# Substitutions in a minibinder against a phage tail collar domain

The target is a Phage Tail Collar Domain from the Terrabacteria group: MDPLLGDLELFPYGFAPAHWMECAGQILGISQNQALYSLIGTTFGGNGTTTFMLPNIPEDKCPYGMRYYICIQGMYPSRN

The starting design is an 84-residue minibinder: SRIRFPGPGSTIRIRLRIPLPDDPDDRATVDAVLRLSPDGKTVRATVRARGKERRFTIPAEDFTMEDLLDDSERALREMGIIPQ

Co-folded model of the target and the binder:
Amino acid sequence: MDPLLGDLELFPYGFAPAHWMECAGQILGISQNQALYSLIGTTFGGNGTTTFMLPNIPEDKCPYGMRYYICIQGMYPSRN
Amino acid sequence: SRIRFPGPGSTIRIRLRIPLPDDPDDRATVDAVLRLSPDGKTVRATVRARGKERRFTIPAEDFTMEDLLDDSERALREMGIIPQ
């Protein structure tokens, strides 16, 4: 099943695949990421005017050799 | 990290793709819908996957993404989607 914008997924690669970012608490600009911001808002932090944050999911909450990533580019999920 | 709600009575949706233990190429799509109570003190979580759901209530004060992941895993075990 194809991932959608804002999905969280575990990957074993040791690097972020294309269109994904590791869930490491990064600060992103709202103006550059408006669609993602419309989905997650300031759920994980940020000032809500110029910035928001990705989730921070530490390694010890991930299965061995895996990390959580968030889809930063993809189809917008349906609300219905 | 801590989960922040926009305000009392608000809803947050988090969608997870969890690999299944018996087939690492298979994924369960998990829809977690979190509602902050009108008094702001509790979170009602509804976890849906593969046509099944579980609901649970957690204090809002210390509710984190880590707590959600732990609770979602437990819900998947109770739903029989991943083994005990």
């Amino acid at each position: 099943m194809d991932p959608l914008l804002g999905d969280l997924e575990l990957f074993p690669y040791g690097f972020a695949p294309a269109h994904w970012m590791e869930c490491a608490g990064q600060i992103l600009g709202i103006s550059q990421n408006q669609a993602l911001y419309s989905l997650i808002g300031t759920t994980f932090g940020g000032n809500g005017t110029t910035t928001f944050m990705l989730p921070n999911i530490p390694e010890d909450k991930c299965p061995y050799g895996m990390r959580y990533y968030i889809c930063i580019q993809g189809m917008y999920p349906s609300r219905n | 990290s801590r989960i922040r709600f926009p305000g009392p009575g608000s809803t947050i949706r988090i969608r997870l793709r969890i690999p299944l233990p018996d087939d690492p190429d298979d994924r369960a799509t998990v829809d977690a819908v979190l509602r902050l109570s009108p008094d702001g003190k509790t979170v009602r979580a509804t976890v849906r996957a593969r046509g099944k759901e579980r609901r649970f209530t957690i204090p809002a004060e210390d509710f984190t993404m880590e707590d959600l992941l732990d609770d979602s895993e437990r819900a998947l075990r109770e739903m029989g989607i991943i083994p005990q």

The site comprises a target strand running from Gly6 to Phe11, nearby Tyr68, and loops bearing Thr43, Phe44, Pro55 to Pro58, Lys61, Tyr64 and Met66. The binder's first strand forms backbone hydrogen bonds with target Leu8, while its Arg15 and Arg17 form salt bridges with target Asp7 and Glu9. The binder's helix rests against target Phe44, Ile57, Pro58, Lys61 and Tyr68. All structures and binding effects described here are computed, not measured.

## Step 1: p.Arg15Lys and p.Arg17Phe

Together, p.Arg15Lys and p.Arg17Phe are predicted to impair binding severely. The binder cannot be placed reliably, so its new contacts are unknown. Lysine keeps a positive charge, but phenylalanine cannot replace the salt bridge to target Glu9.

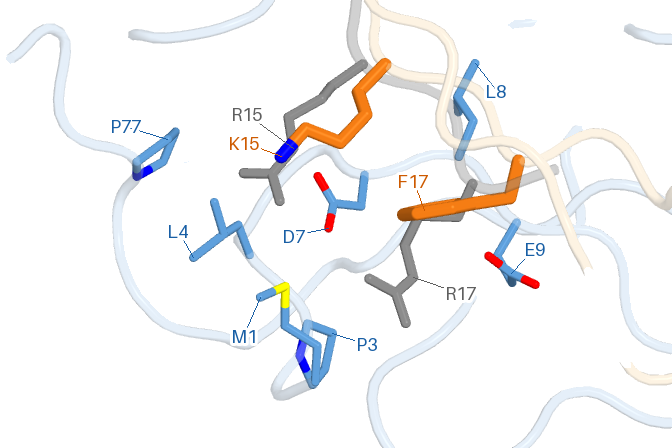
Binder p.Arg15Lys and p.Arg17Phe, with old side chains gray, new ones orange, and target residues including Asp7, Leu8 and Glu9 blue. Dashes in these pictures mark polar contacts in a single prediction; only those that persist from model to model count as bonds in the text.

## Step 2: p.Arg15Lys and p.Arg17Leu

With p.Arg15Lys and p.Arg17Leu, the design is far less likely to bind, by the model. Again no dependable complex emerges, suggesting that an aliphatic group is also a poor partner for this acidic strand, although the shared lysine could be responsible.

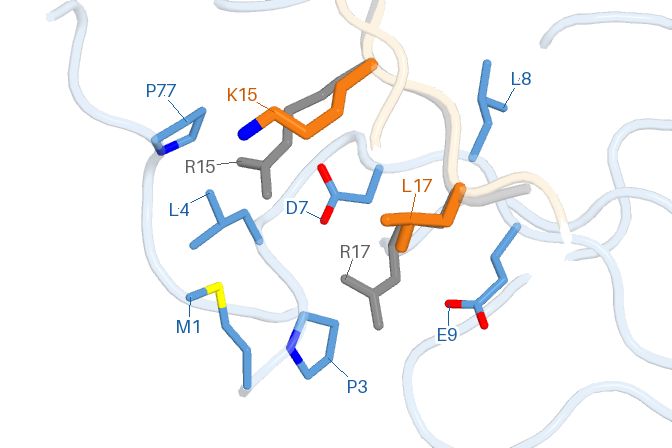
Binder p.Arg15Lys and p.Arg17Leu beside target Asp7, Leu8 and Glu9.

## Step 3: p.Arg2Ile and p.Glu66Asp

The pair p.Arg2Ile and p.Glu66Asp is predicted to impair binding. Binder position 2 only grazes target Thr43 and Phe44 with either residue. On the helix, the shorter Asp66 still meets target Lys61 but loses Pro58, so reach may matter here.

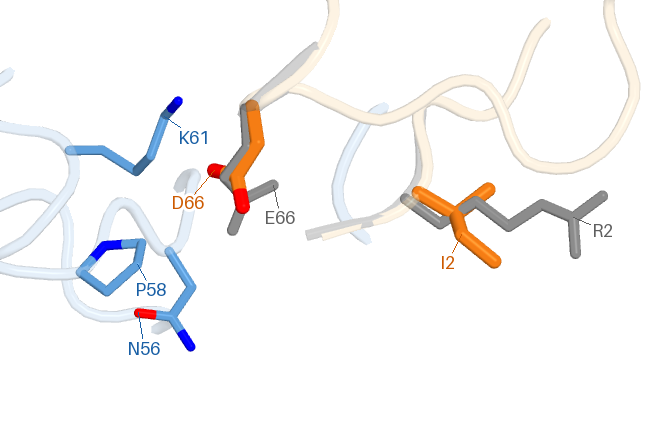
Binder p.Arg2Ile and p.Glu66Asp with target Asn56, Pro58 and Lys61.

## Step 4: p.Ile12Lys and p.Arg15Tyr

Combining p.Ile12Lys with p.Arg15Tyr makes binding much less likely, by the model. The arrangement of the complex is uncertain. Plausible causes are a charge where binder Ile12 lay against target Thr43, and a neutral ring where arginine paired with target Asp7.

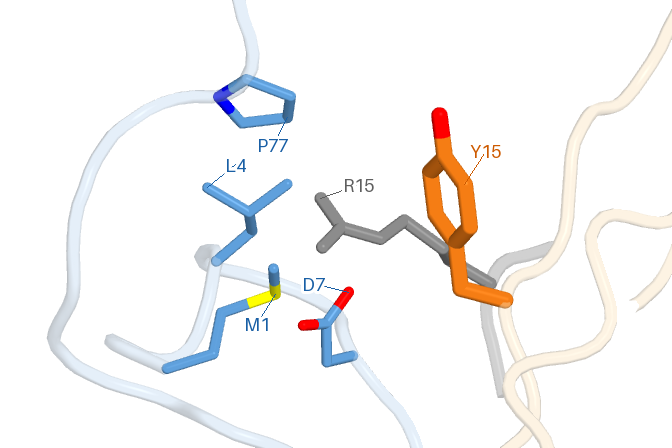
Binder p.Arg15Tyr near target Leu4 and Asp7.

## Step 5: p.Arg15His and p.Asp70Trp

The substitutions p.Arg15His and p.Asp70Trp are predicted to impair binding greatly. Binder His15 preserves the backbone pairing, but loses target Leu4 and trades the Asp7 salt bridge for a hydrogen bond. Binder Trp70 gives up the bridge to target Lys61 and finds no lasting partner. Losing both charge pairs probably contributes.

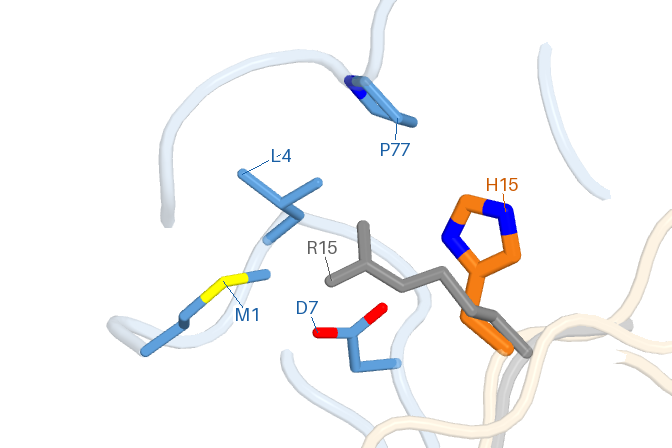
Binder p.Arg15His near target Leu4 and Asp7.

## Step 6: p.Met65Leu and p.Ser72Val

With p.Met65Leu and p.Ser72Val, the design is more likely to bind, by the model. Binder Leu65 retains methionine's contacts with target Phe44 and Ile57 and adds Pro55, suggesting that its branched tip fits this hydrophobic patch well. Binder Val72 makes no persistent target contact, though an indirect contribution is possible. Both helix substitutions are carried forward in the best design so far.

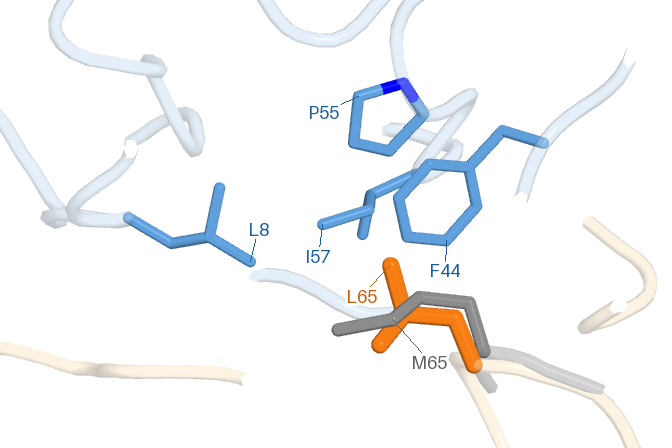
Binder p.Met65Leu among target Phe44, Pro55 and Ile57.

## Step 7: p.Ile12Tyr and p.Glu66Tyr

Introducing p.Ile12Tyr and p.Glu66Tyr is predicted to impair binding sharply. Binder Tyr12 extends from target Thr43 to Ile40 and Phe44, while Tyr66 keeps glutamate's contacts with target Pro58 and Lys61. Elsewhere, binder Arg17 loses target Pro3 and Asp7 and settles against Met1. The rings may shift the binder, but the contacts do not clearly explain the decline.

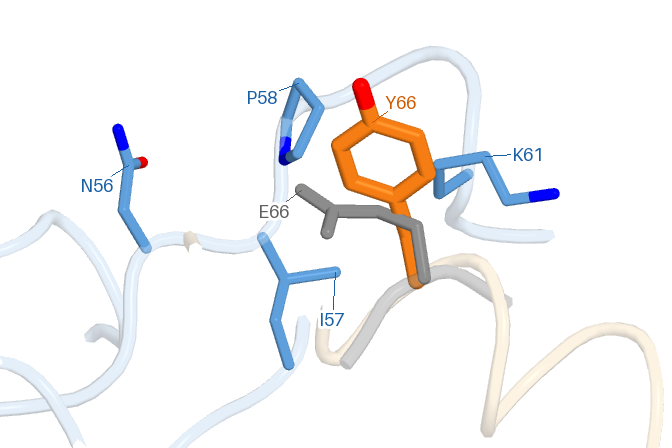
Binder p.Glu66Tyr beside target Ile57, Pro58 and Lys61.

## Step 8: p.Leu16Met and p.Leu69Phe

A design carrying p.Leu16Met and p.Leu69Phe is far less likely to bind, by the model. Binder Met16 still touches target Leu8, and Phe69 adds that residue to its existing target partners, Ile57 and Tyr68. Binder Arg17 loses target Pro3. These small differences explain little, although crowding around target Leu8 is conceivable.

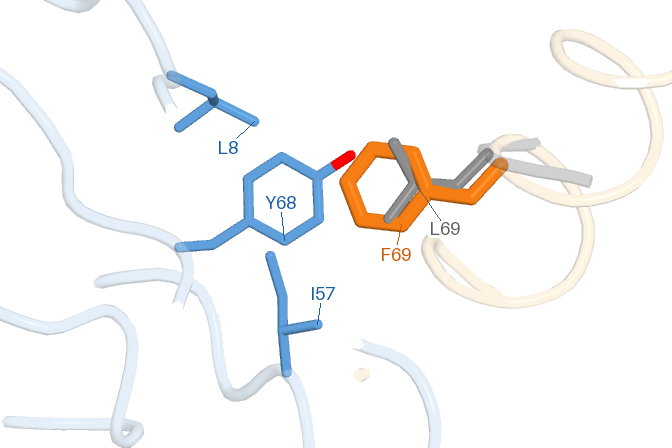
Binder p.Leu69Phe among target Leu8, Ile57 and Tyr68.

## Step 9: p.Leu16Trp and p.Leu65Trp

Together, p.Leu16Trp and p.Leu65Trp are predicted to impair binding severely. No trustworthy placement is found. The leucines lay against target Leu8 and the patch of Phe44, Pro55 and Ile57, where there may be too little room for indole rings.

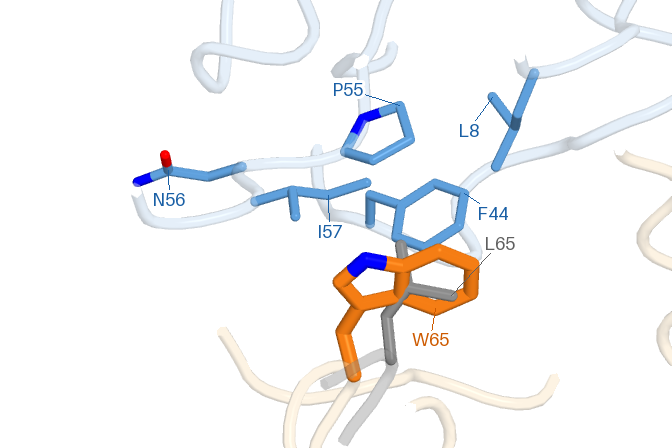
Binder p.Leu65Trp with target Phe44, Pro55 and Ile57.

## Step 10: p.Ile3Met and p.Arg15Met

By the model, p.Ile3Met and p.Arg15Met leave the design much less likely to bind. Binder Met3 engages target Thr43 and Phe44 more fully than isoleucine does. Binder Met15 keeps the backbone pairing but loses target Leu4 and the Asp7 salt bridge, suggesting that a long neutral chain cannot stand in for arginine.

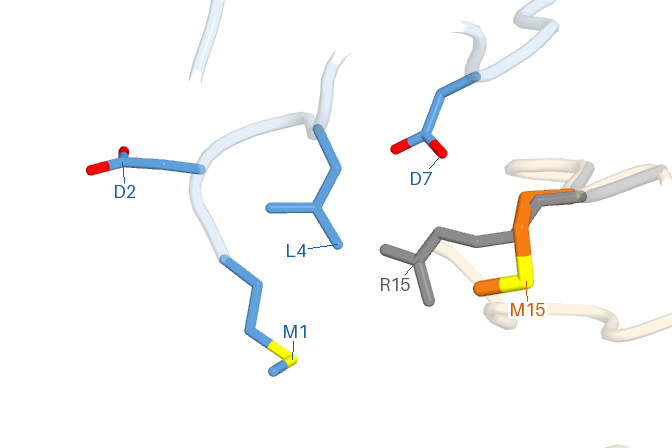
Binder p.Arg15Met near target Leu4 and Asp7.

## Step 11: p.Asp26Glu and p.Asp67Ser

The pair p.Asp26Glu and p.Asp67Ser is predicted to improve binding. Neither the loop position nor the helix position touches the target consistently, before or after, so the effect is presumably indirect. Binder Arg4 gains a hydrogen bond to the backbone of target Gly46, and binder Ile14 and Leu16 reach target Leu8 and Tyr68, respectively. Binder Ser1 loosens its hold on target Asn56. Both substitutions join the best design so far.

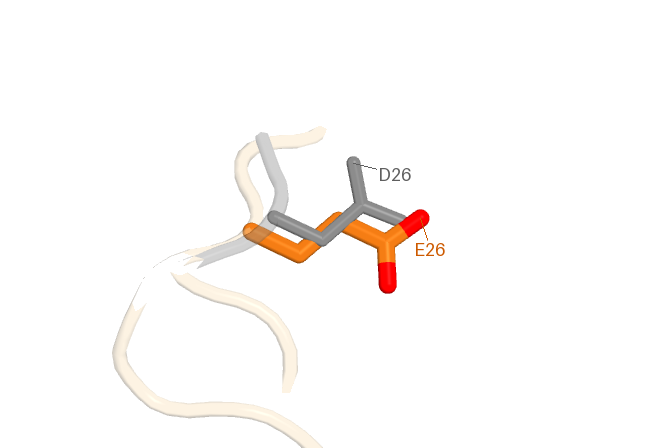
Binder p.Asp26Glu, with no target residue near enough to show.

## Step 12: p.Ile12Lys and p.Arg15Glu

With p.Ile12Lys and p.Arg15Glu, binding becomes far less likely, by the model. The complex is too uncertain to assign contacts. Binder Glu15 would be expected to repel target Asp7, arginine's former partner, and Lys12 may add its own penalty near target Thr43.

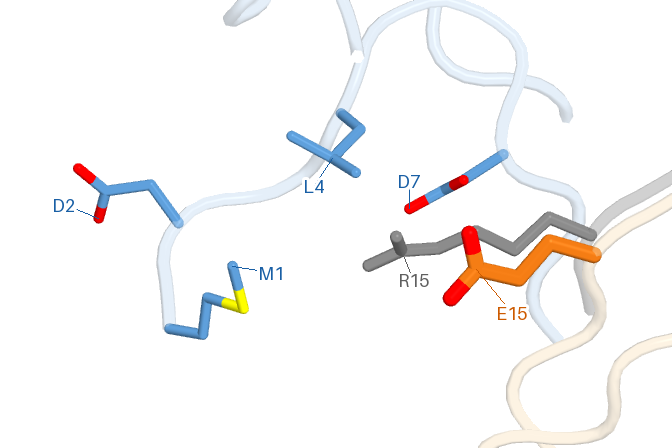
Binder p.Arg15Glu near target Asp2, Leu4 and Asp7.

## Step 13: p.Ile3Phe and p.Leu65Ile

Introducing p.Ile3Phe and p.Leu65Ile is predicted to impair binding. Binder Phe3 lies more firmly against target Thr43 and Phe44, but binder Ile65 loses target Pro55, and Ser1 loses its remaining hydrogen bond to target Asn56. Isoleucine branches closer to the backbone than leucine, which may suit both helix and patch less well.

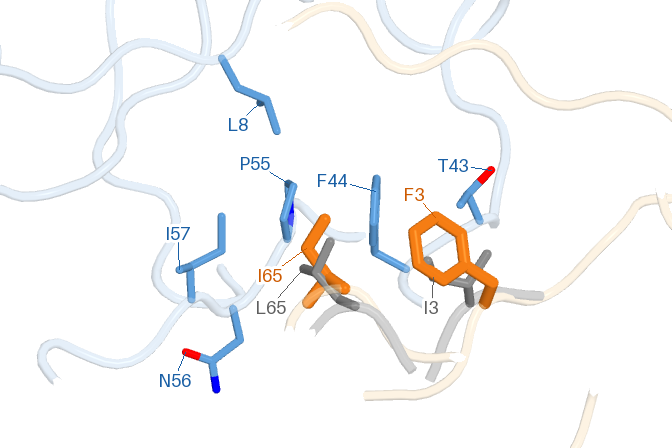
Binder p.Ile3Phe and p.Leu65Ile with target Thr43, Phe44, Pro55 and Ile57.

## Step 14: p.Pro24Leu and p.Glu66Leu

A design carrying p.Pro24Leu and p.Glu66Leu is more likely to bind, by the model. Binder Leu24 reaches target Tyr64 and Met66 from a loop position that had no stable contact. Binder Leu66 keeps target Pro58 and Lys61 and adds Ile57. In addition, binder Pro19 meets target Tyr64, and binder Arg27 hydrogen-bonds to the backbone of target Leu10. Both leucines plausibly bury more nonpolar surface, and both are carried forward.

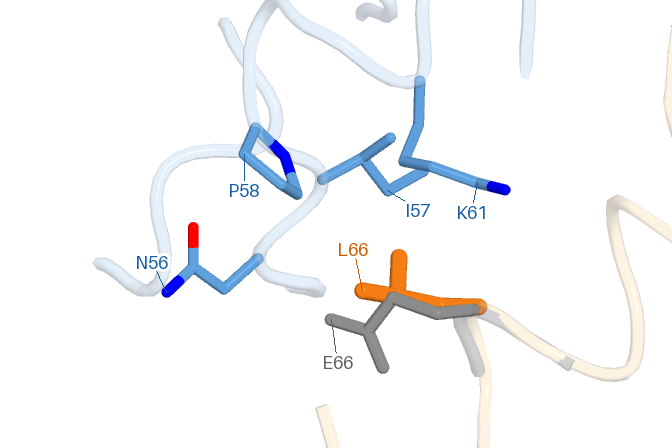
Binder p.Glu66Leu beside target Ile57, Pro58 and Lys61.

## Step 15: p.Leu24Asp and p.Leu66Glu

The substitutions p.Leu24Asp and p.Leu66Glu are predicted to impair binding relative to the best design so far. Binder Asp24 and Pro19 both lose target Tyr64 and Met66, and the restored Glu66 loses target Ile57. This supports a preference for nonpolar side chains without showing which position matters more.

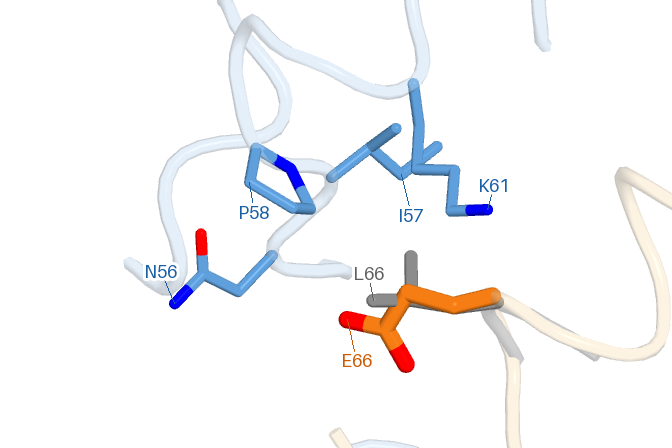
Binder p.Leu66Glu beside target Ile57, Pro58 and Lys61.

## Step 16: p.Ile3Gln and p.Arg17Tyr

Combining p.Ile3Gln with p.Arg17Tyr makes the design far less likely to bind, by the model. Binder Tyr17 keeps the backbone pairing and hydrogen-bonds to target Asp7, but forfeits the salt bridge with Glu9. Binder Gln3 rests on target Phe44, while its neighbour Arg4 loses packing against target Thr43 and Gly45. Either disturbance could contribute.

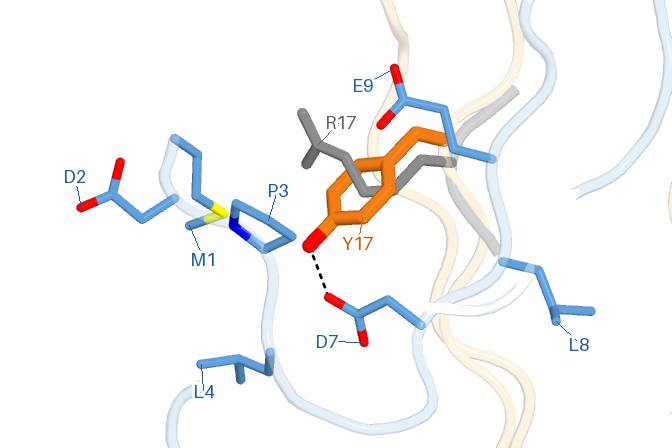
Binder p.Arg17Tyr beside target Asp7, Leu8 and Glu9.

## The final design and what the target favors

The best design overall comes from step 14 and is far more likely to bind than the starting design, by the model. It carries p.Pro24Leu, p.Asp26Glu, p.Met65Leu, p.Glu66Leu, p.Asp67Ser and p.Ser72Val.

Final sequence: SRIRFPGPGSTIRIRLRIPLPDDLDERATVDAVLRLSPDGKTVRATVRARGKERRFTIPAEDFTLLSLLDDVERALREMGIIPQ

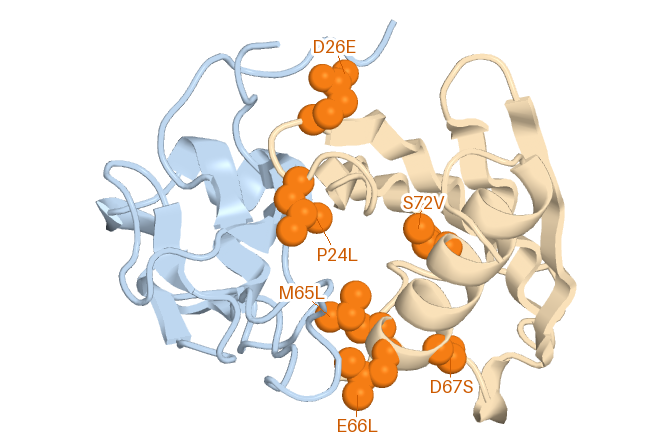
The final complex, with the target pale blue, the binder pale orange and side chains that differ from the start as orange spheres.

The predictions favor a binder strand that pairs with the backbone of target Leu8 and presents Arg15 and Arg17 to target Asp7 and Glu9. Every variant lacking either arginine fares far worse, although each carries a second substitution. Binder Arg27 and Asp70 supply further salt bridges to target Glu9 and Lys61, and binder Arg4 holds the target loop around Thr43.

Around these polar anchors, the predictions favor medium-sized aliphatic side chains. Binder Leu65 covers target Phe44, Pro55 and Ile57; Leu66 covers target Ile57, Pro58 and Lys61; and Leu24 covers target Tyr64 and Met66. Binder Ile12, Leu16 and Leu69 extend this surface. With the caveat that no substitution is tested alone, the predictions argue against aromatic bulk at binder positions 12, 16, 65, 66 and 69, lysine at 12, isoleucine at 65, and acidic residues at 24 and 66.